# Fitting a nanobody to the UPF0102 protein KDI11_04510

This site on the bacterial protein KDI11_04510 poses a mixed chemical problem. A helix, a strand and nearby loops present hydrophobic side chains, charges and backbone hydrogen-bonding groups, and one nanobody must accommodate them together.

Target sequence: MSRPVKEAAYQRGVAAEQVAARYLQRQGYKILEQRYKTRVGEIDLIVRRGEMLVFVEVKAHKDPESALYAVTPRTRRRIEAAAGQYLADHEEVCGFSMRFDVIVVPPESLAESLKEKRNLLGADRERLLHHLDNAWLSGQ

Starting nanobody: QVQLVESGGGLVQAGGSLRLSCAASGFTYRPFQMAWYRQAPGKEREWVAAILSLNDITKYADSVKGRFTISRDNAKNTVYLQMNSLKPEDTAVYYCYVGGVERYWGQGTQVTVSA

Predicted starting complex, target first:
């Protein structure tokens, strides 16, 4: 019972992250890390564009308002802690500007990804997601 | 608006100490990094020390390790550079840097170390 539910949730998370990653690449970002894990927290995507470093939380939600609500203060603190570890380990980006983003992947975009694994990304699917740049500020 | 004001520079003899301060104001969030850079005459600006605001990890250029200490006061939003065992080659204009959503630089403070 719980195993099929956990596997479906895991597949939704992976699919959402793949949609978000391809969207970011089409917007000119370079993917530095996917599923960056530390002892103190984790970050779904770490990307850069020029000298701008972005820590991205991906949420599979129907709308941006519910997605932002799901990014709790505890989740923010864990993402911020992991970001600090990343900066400590990667001196090459320490002079960059930096921000925290949320990408919201709605169910219709996610369900399409699950049905067509070979076609996870497309302009239509990317139009359905919401990219909330600078979604929160550190220490808030 | 965001402002960075450095202080604490001056003339000191080799082997002496100075403490630089950078008072940051106008931030509505916690910056990710606070750092010191320096620029000697005829040279390019170089990184000296940084403190990562999110986890307080400190990092130093090899040329200053063991002699310089970076620290911060969160209540005053101020970063410090304690410079000990100063050498003539430490002579430079020292710049405060704060990295966040935008990147901010102070106007610099002169440090001169005489032989």
């Amino acid at each position: 019972m719980s195993r099929p539910v956990k596997e479906a949730a895991y597949q939704r998370g992976v699919a959402a992250e793949q949609v978000a990653a391809r969207y970011l690449q089409r917007q000119g970002y370079k993917i530095l890390e996917q599923r960056y894990k530390t002892r103190v927290g984790e970050i779904d995507l770490i990307v850069r564009r020029g000298e701008m470093l972005v820590f991205v939380e991906v949420k599979a939600h129907k709308d941006p308002e519910s997605a932002l609500y799901a990014v709790t203060p505890r989740t923010r603190r864990r993402i911020e802690a992991a970001a600090g570890q990343y900066l400590a380990d990667h001196e090459e980006v320490c002079g960059f500007s930096m921000r925290f983003d949320v990408i919201v992947v709605p169910p219709e975009s996610l369900a399409e990804s699950l049905k067509e694994k070979r076609n996870l990304l497309g302009a239509d699917r990317e139009r359905l997601l919401h990219h909330l740049d600078n979604a929160w500020l550190s220490g808030q | 608006q965001v402002q960075l004001v450095e202080s604490g520079g001056g003339l000191v003899q080799a082997g002496g100490s100075l403490r630089l301060s950078c008072a940051a104001s106008g931030f509505t969030y916690r910056p990710f990094q606070m750092a010191w850079y320096r620029q000697a005459p005829g040279k390019e600006r170089e990184w000296v020390a940084a403190i990562l605001s999110l986890n307080d990890i400190t990092k130093y250029a090899d040329s200053v390790k063991g002699r310089f200490t970076i620290s911060r006061d969160n209540a005053k939003n101020t970063v410090y550079l304690q410079m000990n065992s100063l050498k003539p080659e430490d002579t430079a204009v020292y710049y405060c840097y704060v990295g966040g959503v935008e990147r901010y630089w102070g106007q610099g403070t002169q440090v001169t170390v005489s032989a």

Every structure here is modelled, and each substitution's effect is inferred from a predicted interface rather than measured. Numbering is sequential along each chain, not by an antibody scheme. All substitutions are in the binder, and each mutant is compared with the template, the best design so far.

## The central interface

Problem: Binder F32 rests on target M98, R99, F100 and S138, Q33 touches target C94, and G99 has no steady contact. Is predicted binding enhanced by F32M, Q33I and G99P?

Solution: Yes, and this mutant becomes the template. M32 and I33 both reach target L87, and P99 meets target M98, although binder L54 and N55 leave target G84. Fuller hydrophobic coverage probably helps, but no single substitution can claim the credit.

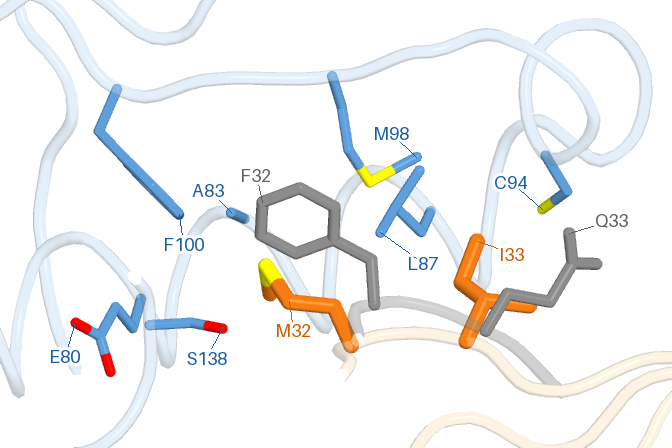
F32M and Q33I near target L87, C94 and M98, with old side chains gray, new ones orange and target residues blue. Only one of the repeated predictions is pictured each time, with dashes for its possible hydrogen bonds; the text follows the consensus of the predictions, so the two can differ.

Problem: Binder L52 lies against target L87 and A88, while P99 and the G100 backbone engage target M98. Do L52N, P99T and G100I hurt predicted binding?

Solution: Yes, badly, and the model finds no reliable placement. Polar groups at two hydrophobic contacts, or crowding at position 100, could be responsible.

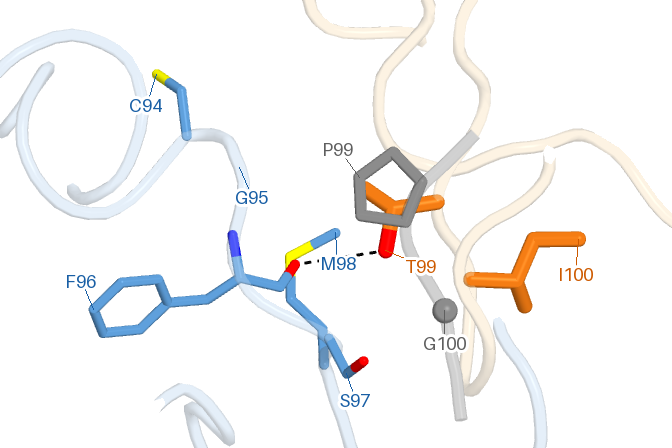
P99T and G100I beside target C94 through M98.

Problem: Binder M32 touches target A83, L87, M98 and S138, and L52 covers target L87 and A88. For predicted binding, are M32S and L52M a keep or a toss?

Solution: Toss; it worsens sharply, and the docking is uncertain. Serine is probably too short to replace methionine's packing, though L52M may contribute.

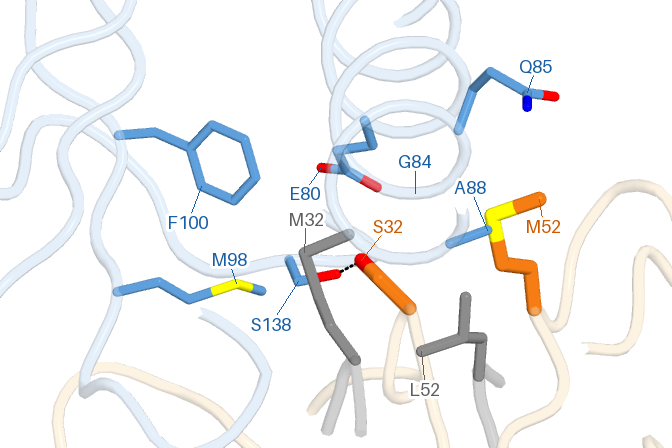
M32S and L52M near target G84, A88, M98 and F100.

Problem: Binder I33 touches target L87 and C94, L52 touches target L87 and A88, and G100 hydrogen-bonds to the target M98 backbone. Do I33W, L52I and G100W weaken predicted binding?

Solution: Yes, they do. W33 adds target M98, I52 adds target G84, and W100 spreads over target M98, F100, L137 and S138. However, that backbone bond and binder K59's salt bridge to target E91 disappear. The extra bulk may distort the fit.

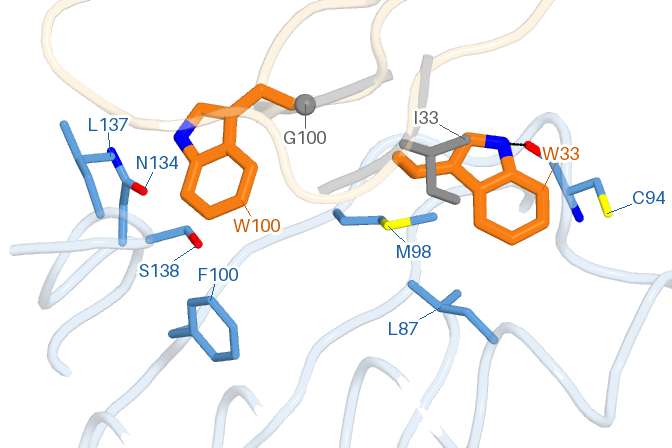
G100W and I33W among target L87, C94, M98, F100 and L137.

## CDR2 and the helix

Problem: Binder K59 hydrogen-bonds to the target A88 backbone, lies along target A88 and E91, and pairs with the latter's charge. Is predicted binding enhanced by K59G?

Solution: No, it is greatly diminished, with no dependable pose. Glycine lacks lysine's reach and amino group, which likely help anchor the helix, and may also loosen the binder locally.

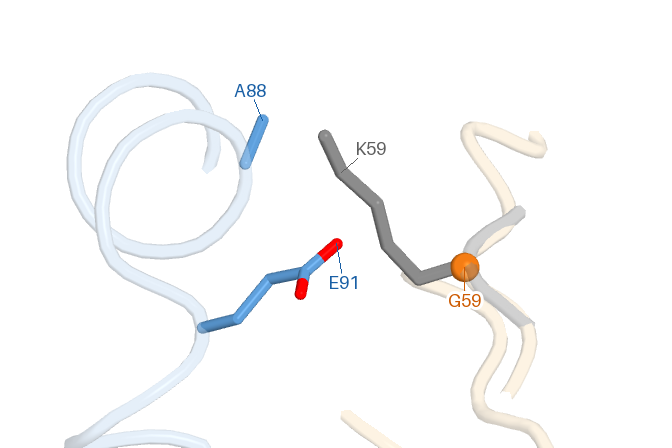
K59G near target A88 and E91, with the mutant laid onto the template's pose.

Problem: Binder I57 grazes target A88, K59 holds target A88 and E91, and Y97 touches and hydrogen-bonds to target G95. Do I57P, K59D and Y97S hurt predicted binding?

Solution: Yes, severely, and no convincing complex emerges. Aspartate could repel target E91, while proline may strain the binder and serine fall short of target G95.

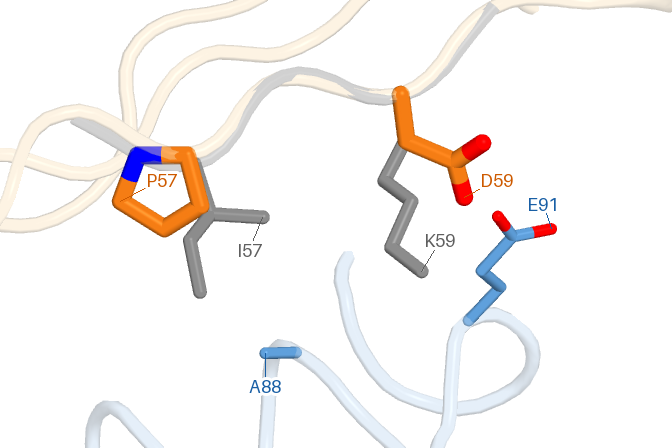
K59D and I57P near target A88 and E91, with the mutant superimposed on the template's pose.

## The strand and its surroundings

Problem: Binder G100 makes a backbone-to-backbone hydrogen bond with target M98. For predicted binding, is G100A a keep or a toss?

Solution: Keep; it improves, and A100 joins the template. The bond persists and no new contact explains the gain. Alanine may steady the backbone in its bonding shape.

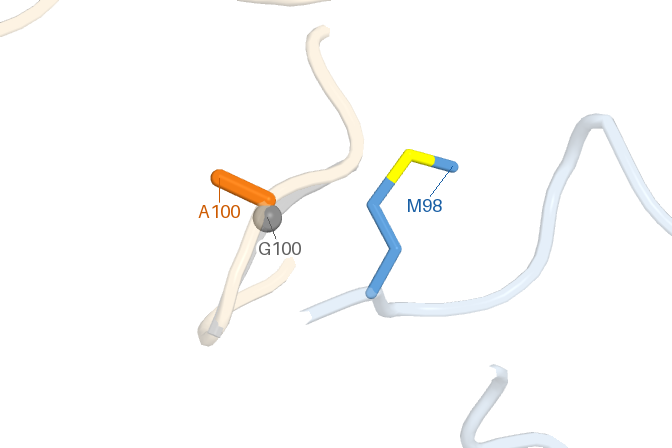
G100A next to target M98.

Problem: Binder T28 has a backbone hydrogen bond with target Q140. Does T28K weaken predicted binding?

Solution: Yes, it does. K28 makes no lasting contact. Compact threonine may position this stretch of CDR1 better than flexible lysine.

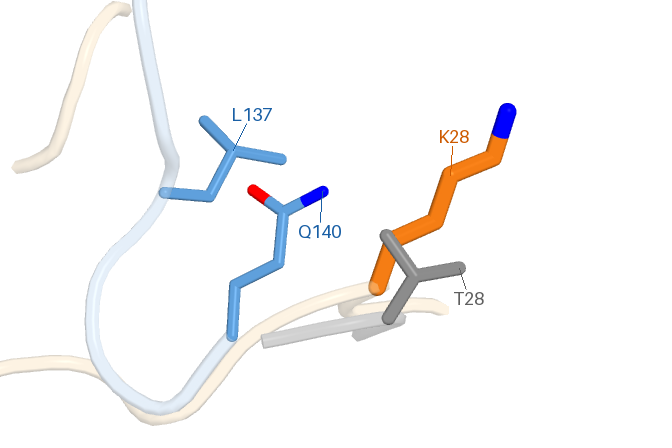
T28K near target L137 and Q140.

Problem: Binder I33 sits against target L87 and C94. Is predicted binding enhanced by I33N?

Solution: No, it drops steeply. N33 hydrogen-bonds to the target C94 backbone and binder M32 gains target F100, but isoleucine's packing is gone. A polar bond appears to be poor compensation for that hydrophobic contact.

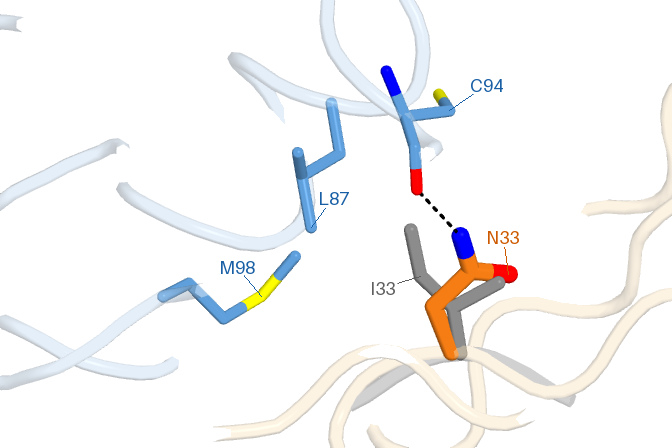
I33N beside target L87, C94 and M98.

Problem: Binder I33 touches target L87 and C94, and P99 touches target M98. Do I33Q and P99I hurt predicted binding?

Solution: Yes, greatly, leaving the binder's placement in doubt. Glutamine restores a polar group at position 33, and losing proline may relax CDR3.

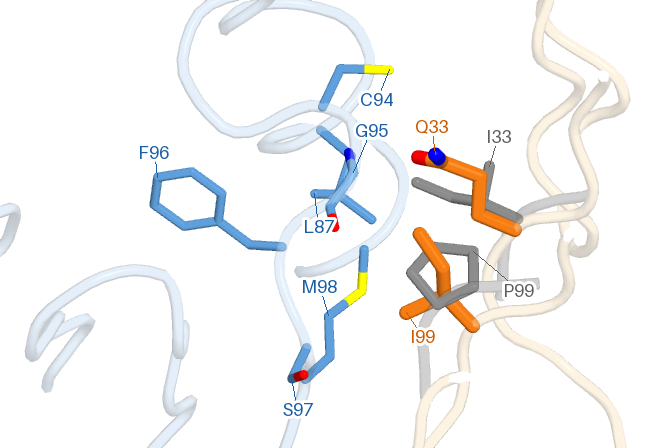
P99I and I33Q near target L87, C94 and M98.

Problem: Binder V101 also hydrogen-bonds to target M98, backbone to backbone. For predicted binding, is V101F a keep or a toss?

Solution: Toss; it worsens. F101 retains the bond and reaches target R99 and N134, but binder L54 and R103 lose their packing on target E80 and E51, respectively. The ring may shift the binder.

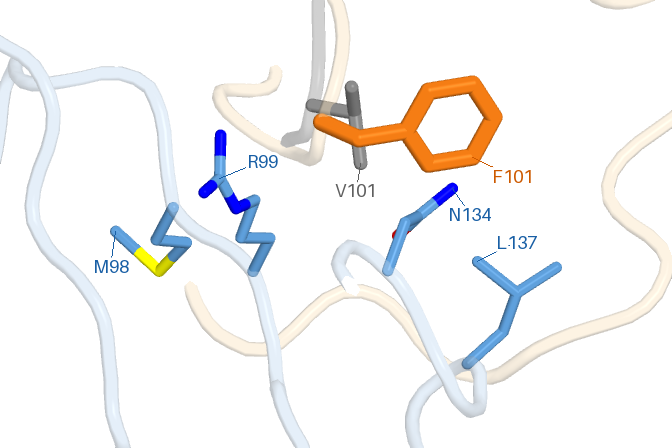
V101F near target M98, R99 and N134.

Problem: Binder I33 meets target L87 and C94, S53 has no steady partner, and A100 bonds to the target M98 backbone. Do I33Q, S53T and A100G weaken predicted binding?

Solution: Yes, they do. Q33 only brushes target C94, G95 and M98, T53 stays unengaged, and G100 keeps the bond; binder M32 gains target F100. Thinner packing at 33 and the loss of alanine probably both matter.

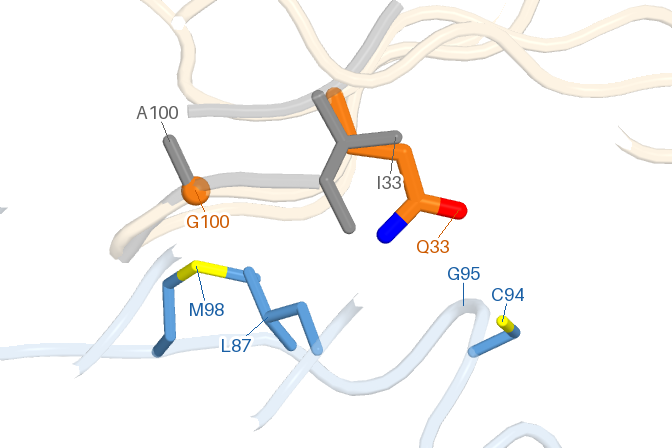
I33Q and A100G near target L87, C94, G95 and M98.

Problem: Binder P31 makes slight contact with target S138. Is predicted binding enhanced by P31Y?

Solution: No, it is diminished. Y31 finds no steady partner, and binder I57 leaves target A88. Proline's value may lie in shaping CDR1.

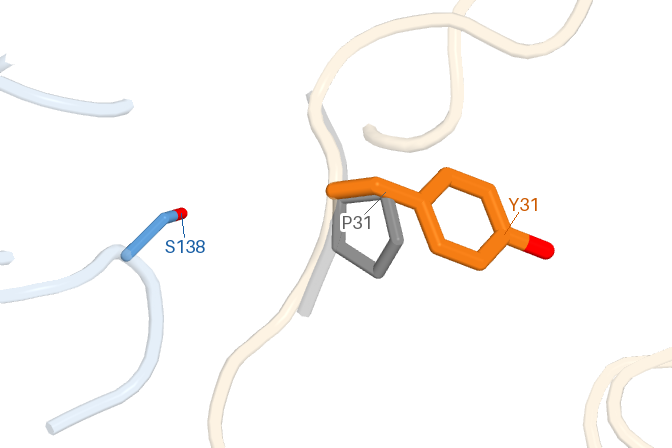
P31Y near target S138.

Problem: Binder I33 contacts target L87 and C94, L54 contacts target E80, and P99 contacts target M98. Do I33A, L54F and P99L hurt predicted binding?

Solution: Yes, heavily, and no pose can be trusted. Alanine may leave a gap and leucine lacks proline's rigidity, but the three effects cannot be separated.

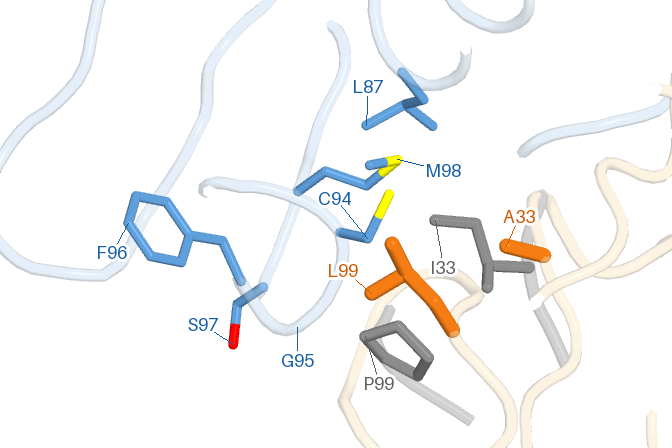
P99L and I33A beside target L87, C94 and M98.

## The flanking loops

Problem: Binder Y29 leans on target L137, while S53 has no regular contact. For predicted binding, are Y29F and S53T a keep or a toss?

Solution: Keep; it improves, and both enter the template. F29 stays on target L137, T53 remains unengaged, and binder V101 gains target R99. A ring without a hydroxyl may suit leucine better, though the contacts do not reveal which substitution helps.

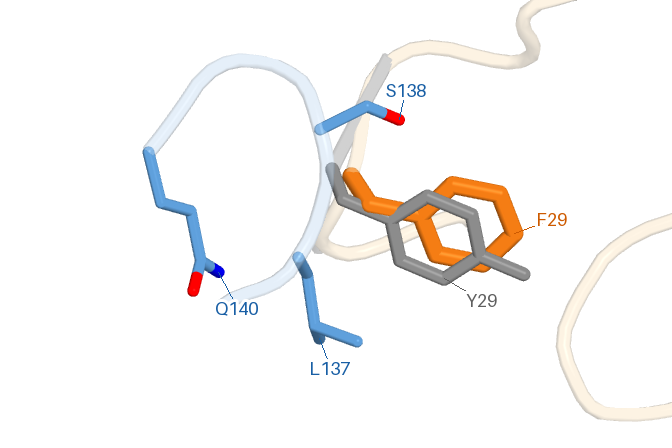
Y29F near target L137, S138 and Q140.

Problem: Binder F29 touches target L137, I33 touches target L87 and C94, and A100 bonds to the target M98 backbone. Do F29R, I33L and A100V weaken predicted binding?

Solution: Yes, markedly. R29 adds a hydrogen bond to target N134, L33 trades target L87 for M98, and V100 keeps its bond. Among other shifts, binder T28 loses target Q140 and V101 loses target R99. Charge beside target L137 or poorer shape matching could be the cause.

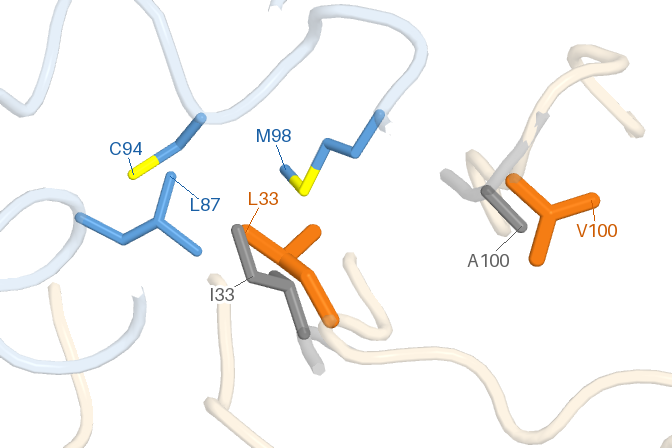
I33L and A100V near target L87, C94 and M98.

Problem: Binder I57 rests on target A88, and R103 engages target E51 through packing, a hydrogen bond and a salt bridge. Is predicted binding enhanced by I57L and R103K?

Solution: No, it is essentially unaltered, and the template stands. L57 still touches target A88 and K103 retains the salt bridge, suggesting that these similar side chains do the essential work.

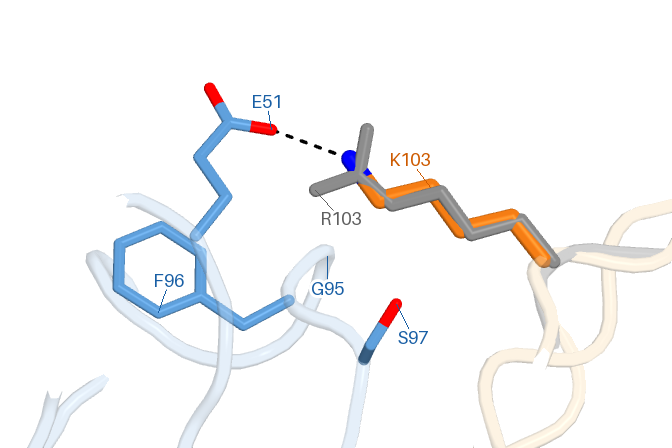
R103K near target E51, G95, F96 and S97.

## What the target wants

The best design carries Y29F, F32M, Q33I, S53T, G99P and G100A. It has a confidently modelled interface and is predicted to bind far better than the start.

Final nanobody: QVQLVESGGGLVQAGGSLRLSCAASGFTFRPMIMAWYRQAPGKEREWVAAILTLNDITKYADSVKGRFTISRDNAKNTVYLQMNSLKPEDTAVYYCYVPAVERYWGQGTQVTVSA

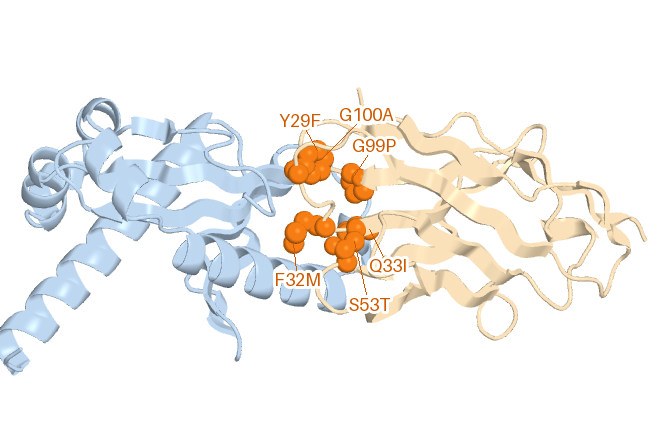
The final complex, with target pale blue, binder pale orange and side chains that differ from the start as orange spheres.

The predictions favor a hydrophobic center, with binder M32, I33, L52 and P99 together covering target L87, C94 and M98. Beside it, small A100 and compact V101 hydrogen-bond to the target M98 backbone, and Y97 to that of target G95.

At the edges, they favor binder F29 against target L137, T28 bonded to target Q140, P31 within CDR1, and a positive charge at 103 facing target E51. Binder R30, never varied, engages target S138 and E80. Binder K59 is worth retaining: its bond to target A88 persists in the final model, although the salt bridge to target E91 does not.

The predictions argue against polar residues at binder position 33, stripping the side chain from 59, and large rings at 31 or 101. Mutants with anything larger than alanine at 100, or without proline at 99, also fare worse than their templates, though always alongside other substitutions.